# Reading a minibinder interface with ribosomal protein bS20

The target is small ribosomal subunit protein bS20 from Xanthobacter autotrophicus.

Target sequence: MANTPSAKKAVRKIERRTEVNRSRRSRVRTYLRKLEDALTAGDATAATAAFQAAEPEIMRAVTKGVLHKNTASRKVSRLAARVKKLSAA

Starting binder sequence: SELEDALYKAVMSAAKLLRLTAFYLEEKGIISKKQRKRKIKRIAKAANYLQEIIEDLDEELERAERSQ

The predicted pose of the binder on its target:
Amino acid sequence: MANTPSAKKAVRKIERRTEVNRSRRSRVRTYLRKLEDALTAGDATAATAAFQAAEPEIMRAVTKGVLHKNTASRKVSRLAARVKKLSAA
Amino acid sequence: SELEDALYKAVMSAAKLLRLTAFYLEEKGIISKKQRKRKIKRIAKAANYLQEIIEDLDEELERAERSQ
């Protein structure tokens, strides 16, 4: 194991950044939970508003490197389809 | 959730050991500084991917619990 103060400091810095990134992903999940709740409730107006709020948060997470682009794109596409279907009913 | 927190801690512990090992190999001259930096980047990507999987699994469990 590394013993130098410099190596231990570098590892601790990386750990703090990782905790910040977890918090950023948790924020995205909160927006998505609100959208899921609106979709489950059948509330097209609430679902549309929740999706409009969630999409930029998801894309911001991709820009920050905390979410993989392909995962985010697939999730947004599926959610958009669900919102569209609910609104058409 | 308690499961998500436990899995996250396991991933962070494994990543910490891998990082310390990479720095140790550099200190002993077994790998170069450039090689160590590359390994640190690979460890970070792997840990992030595992955390995404953990969060996805936790969402599936929450969804199943809501459907009961």

All structures here are computed, and every effect on binding is inferred from those models rather than measured.

## 1. Glu4 to Gln

What happens if Glu4, in the binder's first helix, becomes Gln?

Prediction: The candidate is a poorer predicted binder. Glu4 forms a salt bridge with target Arg29, whereas the Gln version cannot be placed reliably on the target. Gln is similar in size but neutral, so the charge probably matters. The starting design remains the baseline.

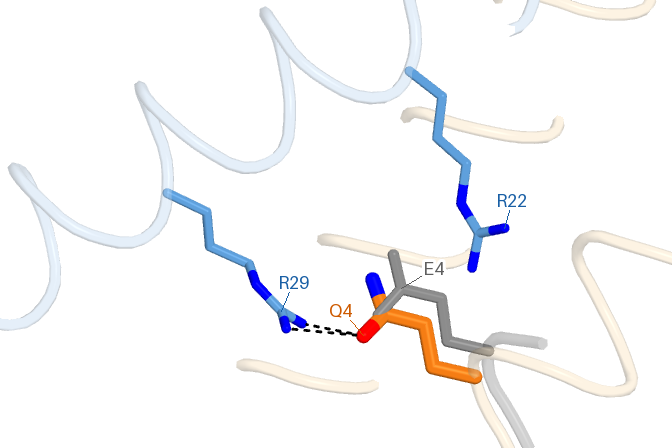
Glu4 to Gln near target Arg22 and Arg29, with the old side chain gray, the new one orange and target residues blue. These views use one predicted model apiece and draw its polar contacts as dashes; some don't hold up in repeat predictions, and the text doesn't count them.

## 2. Asp58 to Met

How does Asp58 to Met fare in the binder's second helix?

Prediction: The calculation disfavors it. Asp58 also pairs with target Arg29, which uncharged Met cannot do, and the binder's placement again becomes uncertain.

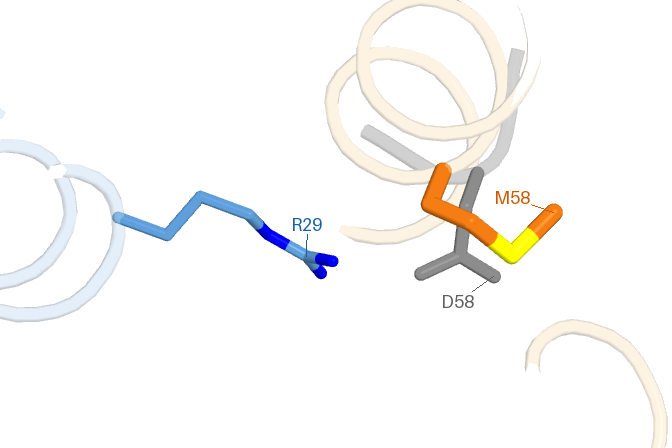
Asp58 to Met beside target Arg29.

## 3. Ala15 to Glu

What follows from adding a charge to the first helix with Ala15 to Glu?

Prediction: The modelled interface deteriorates. Ala15 has no consistent target partner, and the mutant yields no dependable arrangement, so contacts do not explain the result.

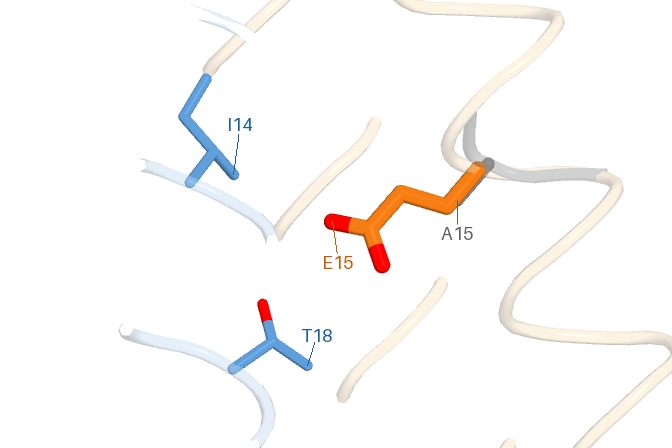
Ala15 to Glu, overlaid on the baseline pose, near target Ile14 and Thr18.

## 4. Arg19 to Val and Asp58 to Met

What if Asp58 to Met comes together with Arg19 to Val in the first helix?

Prediction: This is a far better predicted binder, and both mutations enter the baseline. Arg19 lay against target Ile14; Val19 meets target Val11, while Met58 gives up the salt bridge and finds no lasting partner. Binder Lys16 also gains contact with Val11, as binder Leu20 and Phe23 lose it.

Since Met58 alone was disfavored, the gain points to Val19. An uncharged side chain plausibly suits this hydrophobic patch on a basic target.

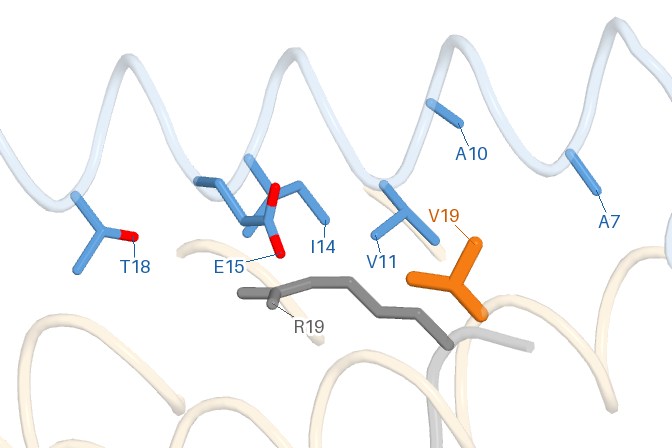
Arg19 to Val facing target Ala10, Val11 and Ile14.

## 5. Tyr24 to Val

Does Tyr24 to Val, late in the first helix, make a difference?

Prediction: The modelled interface is about as good, and the baseline keeps Tyr24. Its ring rests on target Met1, a contact that Val loses and that appears dispensable.

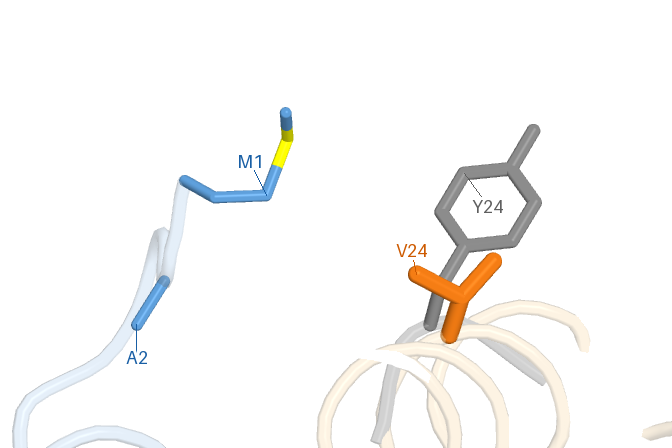
Tyr24 to Val near target Met1 and Ala2.

## 6. Glu52 to Asp and Glu55 to Asp

What comes of shortening two second-helix acids, Glu52 to Asp and Glu55 to Asp?

Prediction: The pair is disfavored by the calculation. Glu52 lies against target Arg25 and Leu67 and hydrogen-bonds to the backbone of target His68; Asp52 only grazes them. Asp55 keeps the salt bridge to Arg25 and adds one to target Arg29. Lost reach at position 52 may be the cost, though neither mutation is tested alone.

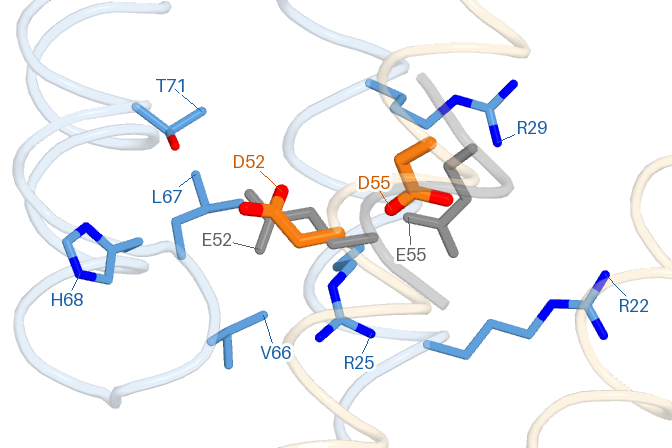
Glu52 to Asp and Glu55 to Asp near target Arg25, Arg29, Leu67 and His68.

## 7. Tyr24 to Trp and Glu52 to Leu

How does the binder respond to Tyr24 to Trp with Glu52 to Leu?

Prediction: It becomes a poorer predicted binder. Trp24 still touches target Met1. Leu52 retains target Arg25 but loses Leu67 and the His68 hydrogen bond, and binder Asn48 loses its bond to the backbone of target Val66. This again hints that Glu52 is useful, although Trp24 could contribute.

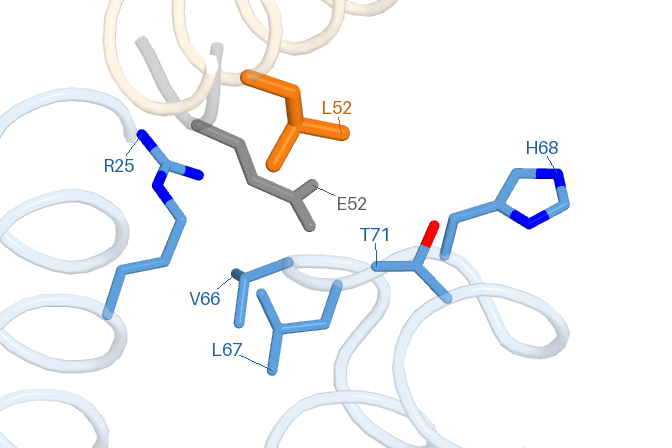
Glu52 to Leu beside target Arg25, Leu67 and His68.

## 8. Leu17 to Val

What does Leu17 to Val do in the first helix?

Prediction: The calculation has no clear preference, so Leu17 stays. Neither side chain engages the target consistently in this comparison.

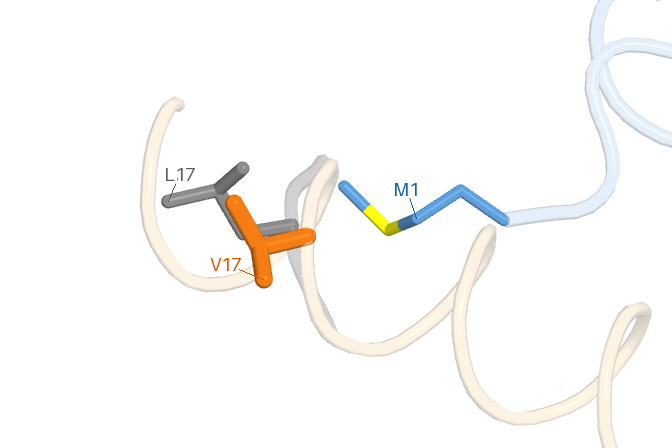
Leu17 to Val near target Met1.

## 9. Glu55 to Phe

What if the binder trades an acid for a ring with Glu55 to Phe?

Prediction: The modelled interface improves, and Phe55 joins the baseline. The salt bridge to target Arg25 disappears, but the ring lies against target Arg25, Arg29 and Leu67. Arginine offers an aliphatic stem and a flat charged group, both good partners for aromatic rings, so broader packing may outweigh the lost ion pair.

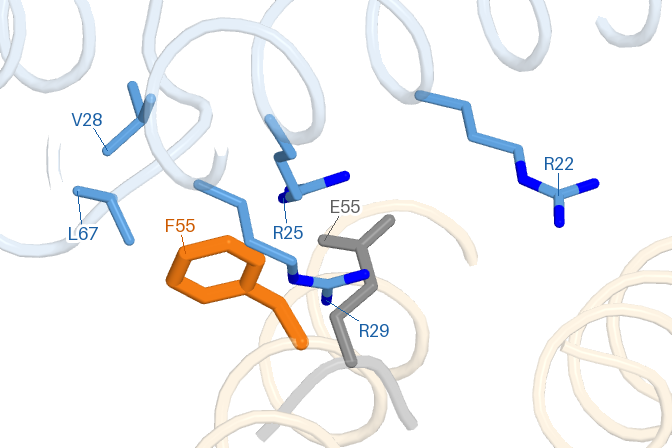
Glu55 to Phe among target Arg25, Arg29 and Leu67.

## 10. Ile43 to Val

Does trimming the second helix with Ile43 to Val matter?

Prediction: Predicted binding is essentially unchanged, and Ile43 is retained. Ile43 makes no regular contact, and Val merely brushes target Ile14.

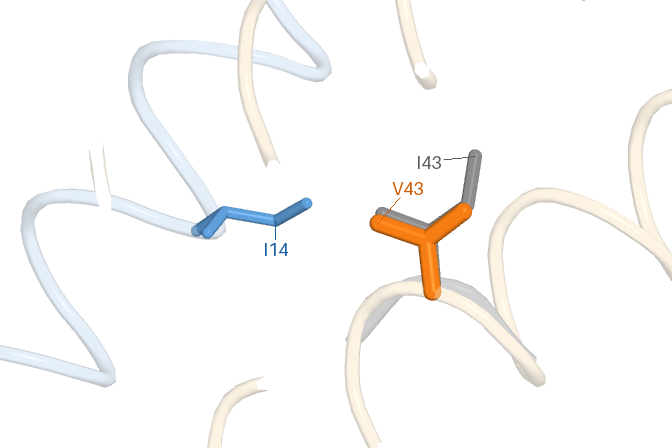
Ile43 to Val near target Ile14.

## 11. Val19 to Met

How does a longer side chain fare with binder Val19 to Met?

Prediction: The candidate is a comparable predicted binder, so Val19 stays. Contact shifts from target Val11 to Ile14, while binder Gln51 and Glu52 lose hydrogen bonds. The patch seems to accept either nonpolar shape.

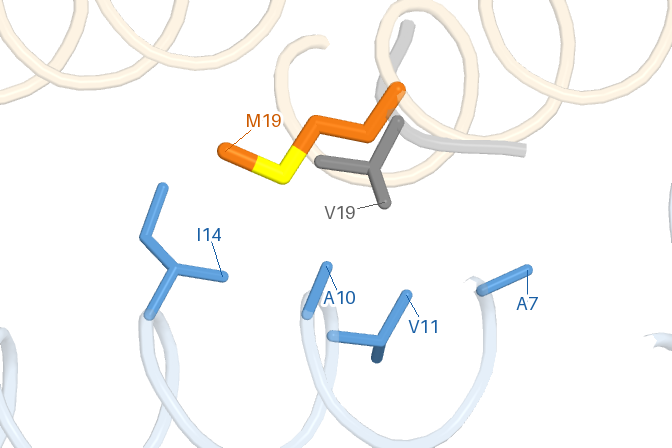
Val19 to Met facing target Val11 and Ile14.

## 12. Tyr8 to Gln

What is the effect of Tyr8 to Gln, early in the first helix?

Prediction: The calculation favors it, and Gln8 is carried forward. Both side chains rest against target Arg22, so that contact does not explain the gain. Farther along, binder Ala15 meets target Ile14, and binder Val19 reaches target Ala10 and Ile14, while binder Met12 loses Ile14. The helix may be settling differently.

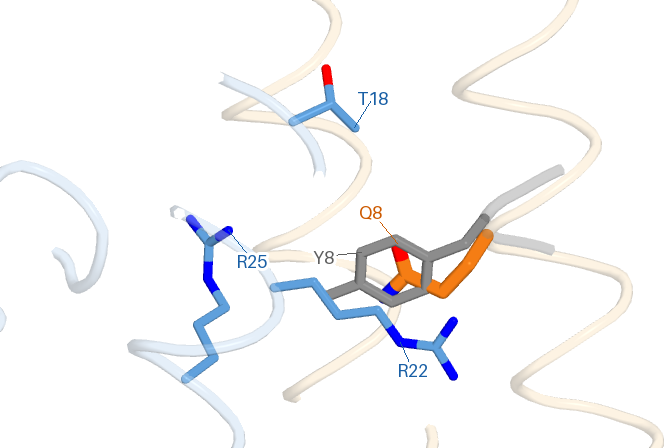
Tyr8 to Gln near target Thr18, Arg22 and Arg25.

## 13. Lys16 to Phe and Glu59 to Met

What happens with one hydrophobic mutation in each helix, Lys16 to Phe and Glu59 to Met?

Prediction: The modelled interface deteriorates sharply. Phe16 keeps target Val11 but loses the salt bridge to target Glu15. Met59 touches target Leu32 and Lys75 but cannot pair with the Lys75 charge as Glu did. The new packing apparently fails to compensate, though the blame cannot be divided between the mutations.

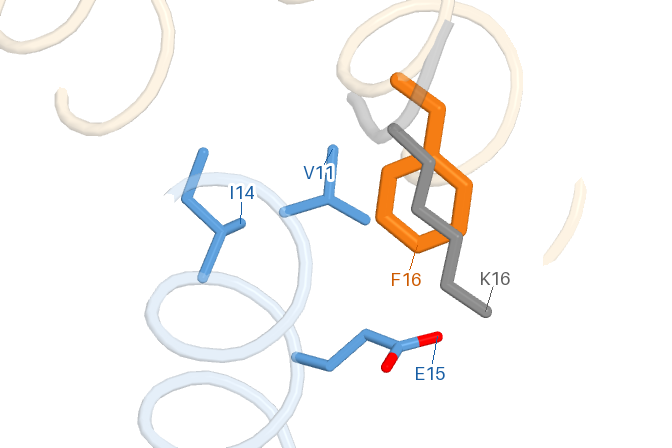
Lys16 to Phe beside target Val11, Ile14 and Glu15.

## 14. Met12 to Lys and Gln51 to Glu

What about adding a charge to each helix, Met12 to Lys and Gln51 to Glu?

Prediction: The result is a poorer predicted binder. Met12 spans target Glu15, Thr18 and Glu19, a surface that Lys only skims. Position 51 exchanges a hydrogen bond to the Thr18 backbone for a salt bridge with target Arg25, and binder Glu59 switches from target Lys75 to Arg29. Lost packing is one possible cause, but it is not isolated.

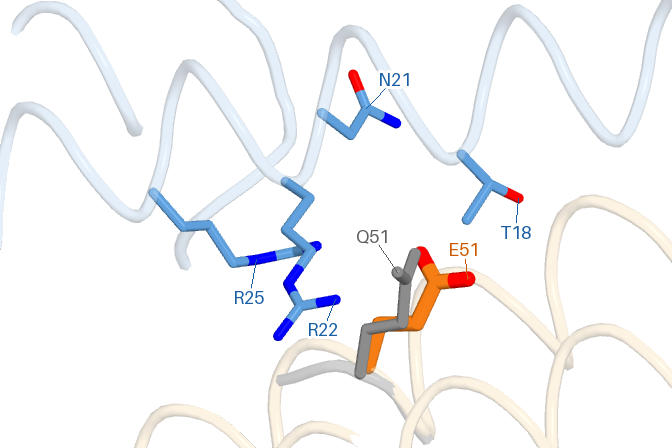
Gln51 to Glu near target Thr18 and Arg25.

## 15. Met12 to Leu and Phe55 to Ser

Where do Met12 to Leu and Phe55 to Ser leave the binder?

Prediction: This candidate is disfavored by the calculation. Leu12 keeps target Glu15 and Thr18 but not Glu19, and Ser55 hardly reaches target Arg25 and Arg29, which the ring covered. That fits a preference for bulk at position 55, though Leu12 may share responsibility.

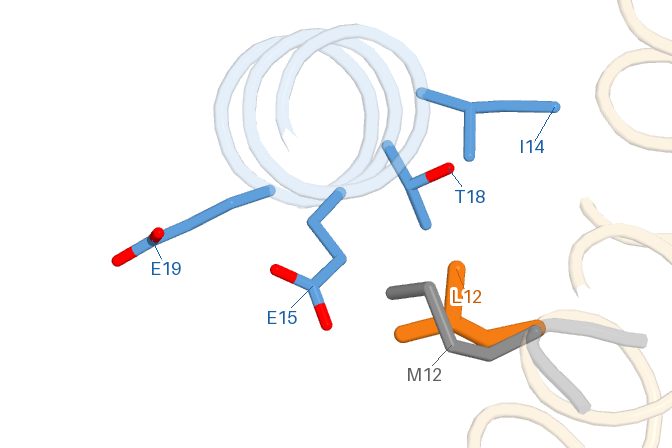
Met12 to Leu facing target Glu15, Thr18 and Glu19.

## 16. Phe23 to Thr

How does Phe23 to Thr play out in the first helix?

Prediction: It gives a far poorer predicted binder. Phe23 covers target Ser6, Ala7 and Ala10, while Thr reaches only Ala7, and binder Val19 loses target Ala10 and Ile14. These small target residues probably leave room that a large ring fills well.

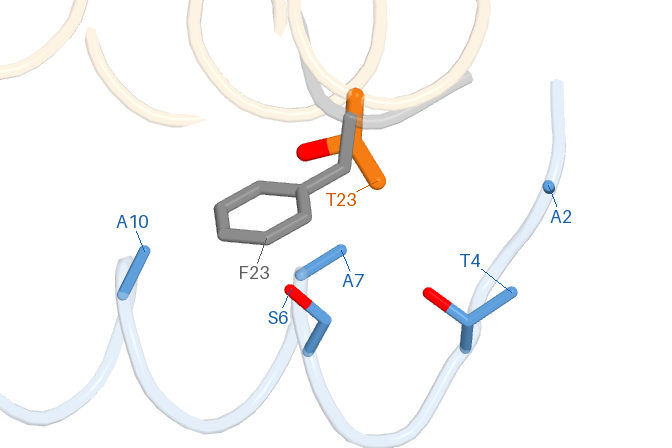
Phe23 to Thr beside target Ser6, Ala7 and Ala10.

## What the target wants from a binder

The best design is candidate 12, a far better predicted binder than the start, with a confidently modelled interface. It carries Tyr8 to Gln, Arg19 to Val, Glu55 to Phe and Asp58 to Met.

Final sequence: SELEDALQKAVMSAAKLLVLTAFYLEEKGIISKKQRKRKIKRIAKAANYLQEIIFDLMEELERAERSQ

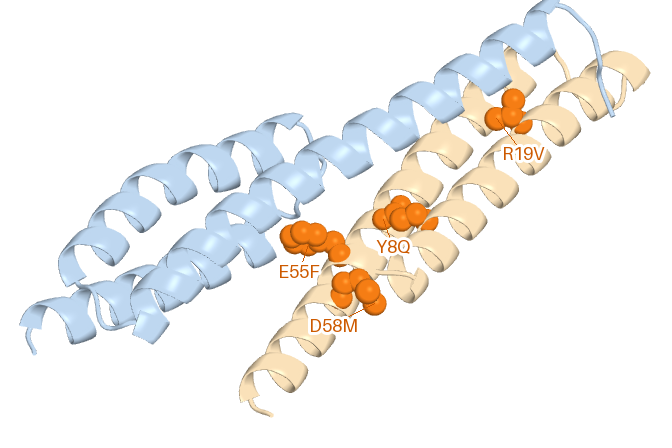
The final complex, with the target pale blue, the binder pale orange and side chains that differ from the start as orange spheres.

Along the binder's first helix, the predictions favor a large ring at position 23 and a nonpolar residue at 19, facing the target stretch from Ser6 to Ile14. They also prefer Gln to Tyr at 8 and an acid at 4, opposite target Arg29. On the second helix, they favor Phe at 55 against target Arg25 and Arg29.

Paired mutations suggest, less firmly, keeping binder Met12 for packing, Glu52 for its reach to the target backbone, and Lys16 and Glu59 for their salt bridges. Binder positions 17, 24 and 43 tolerate Val, and Met58 shows no benefit of its own. The calculations argue against Glu at 15, Arg at 19 and, especially, shrinking Phe23 or making Lys16 and Glu59 hydrophobic together.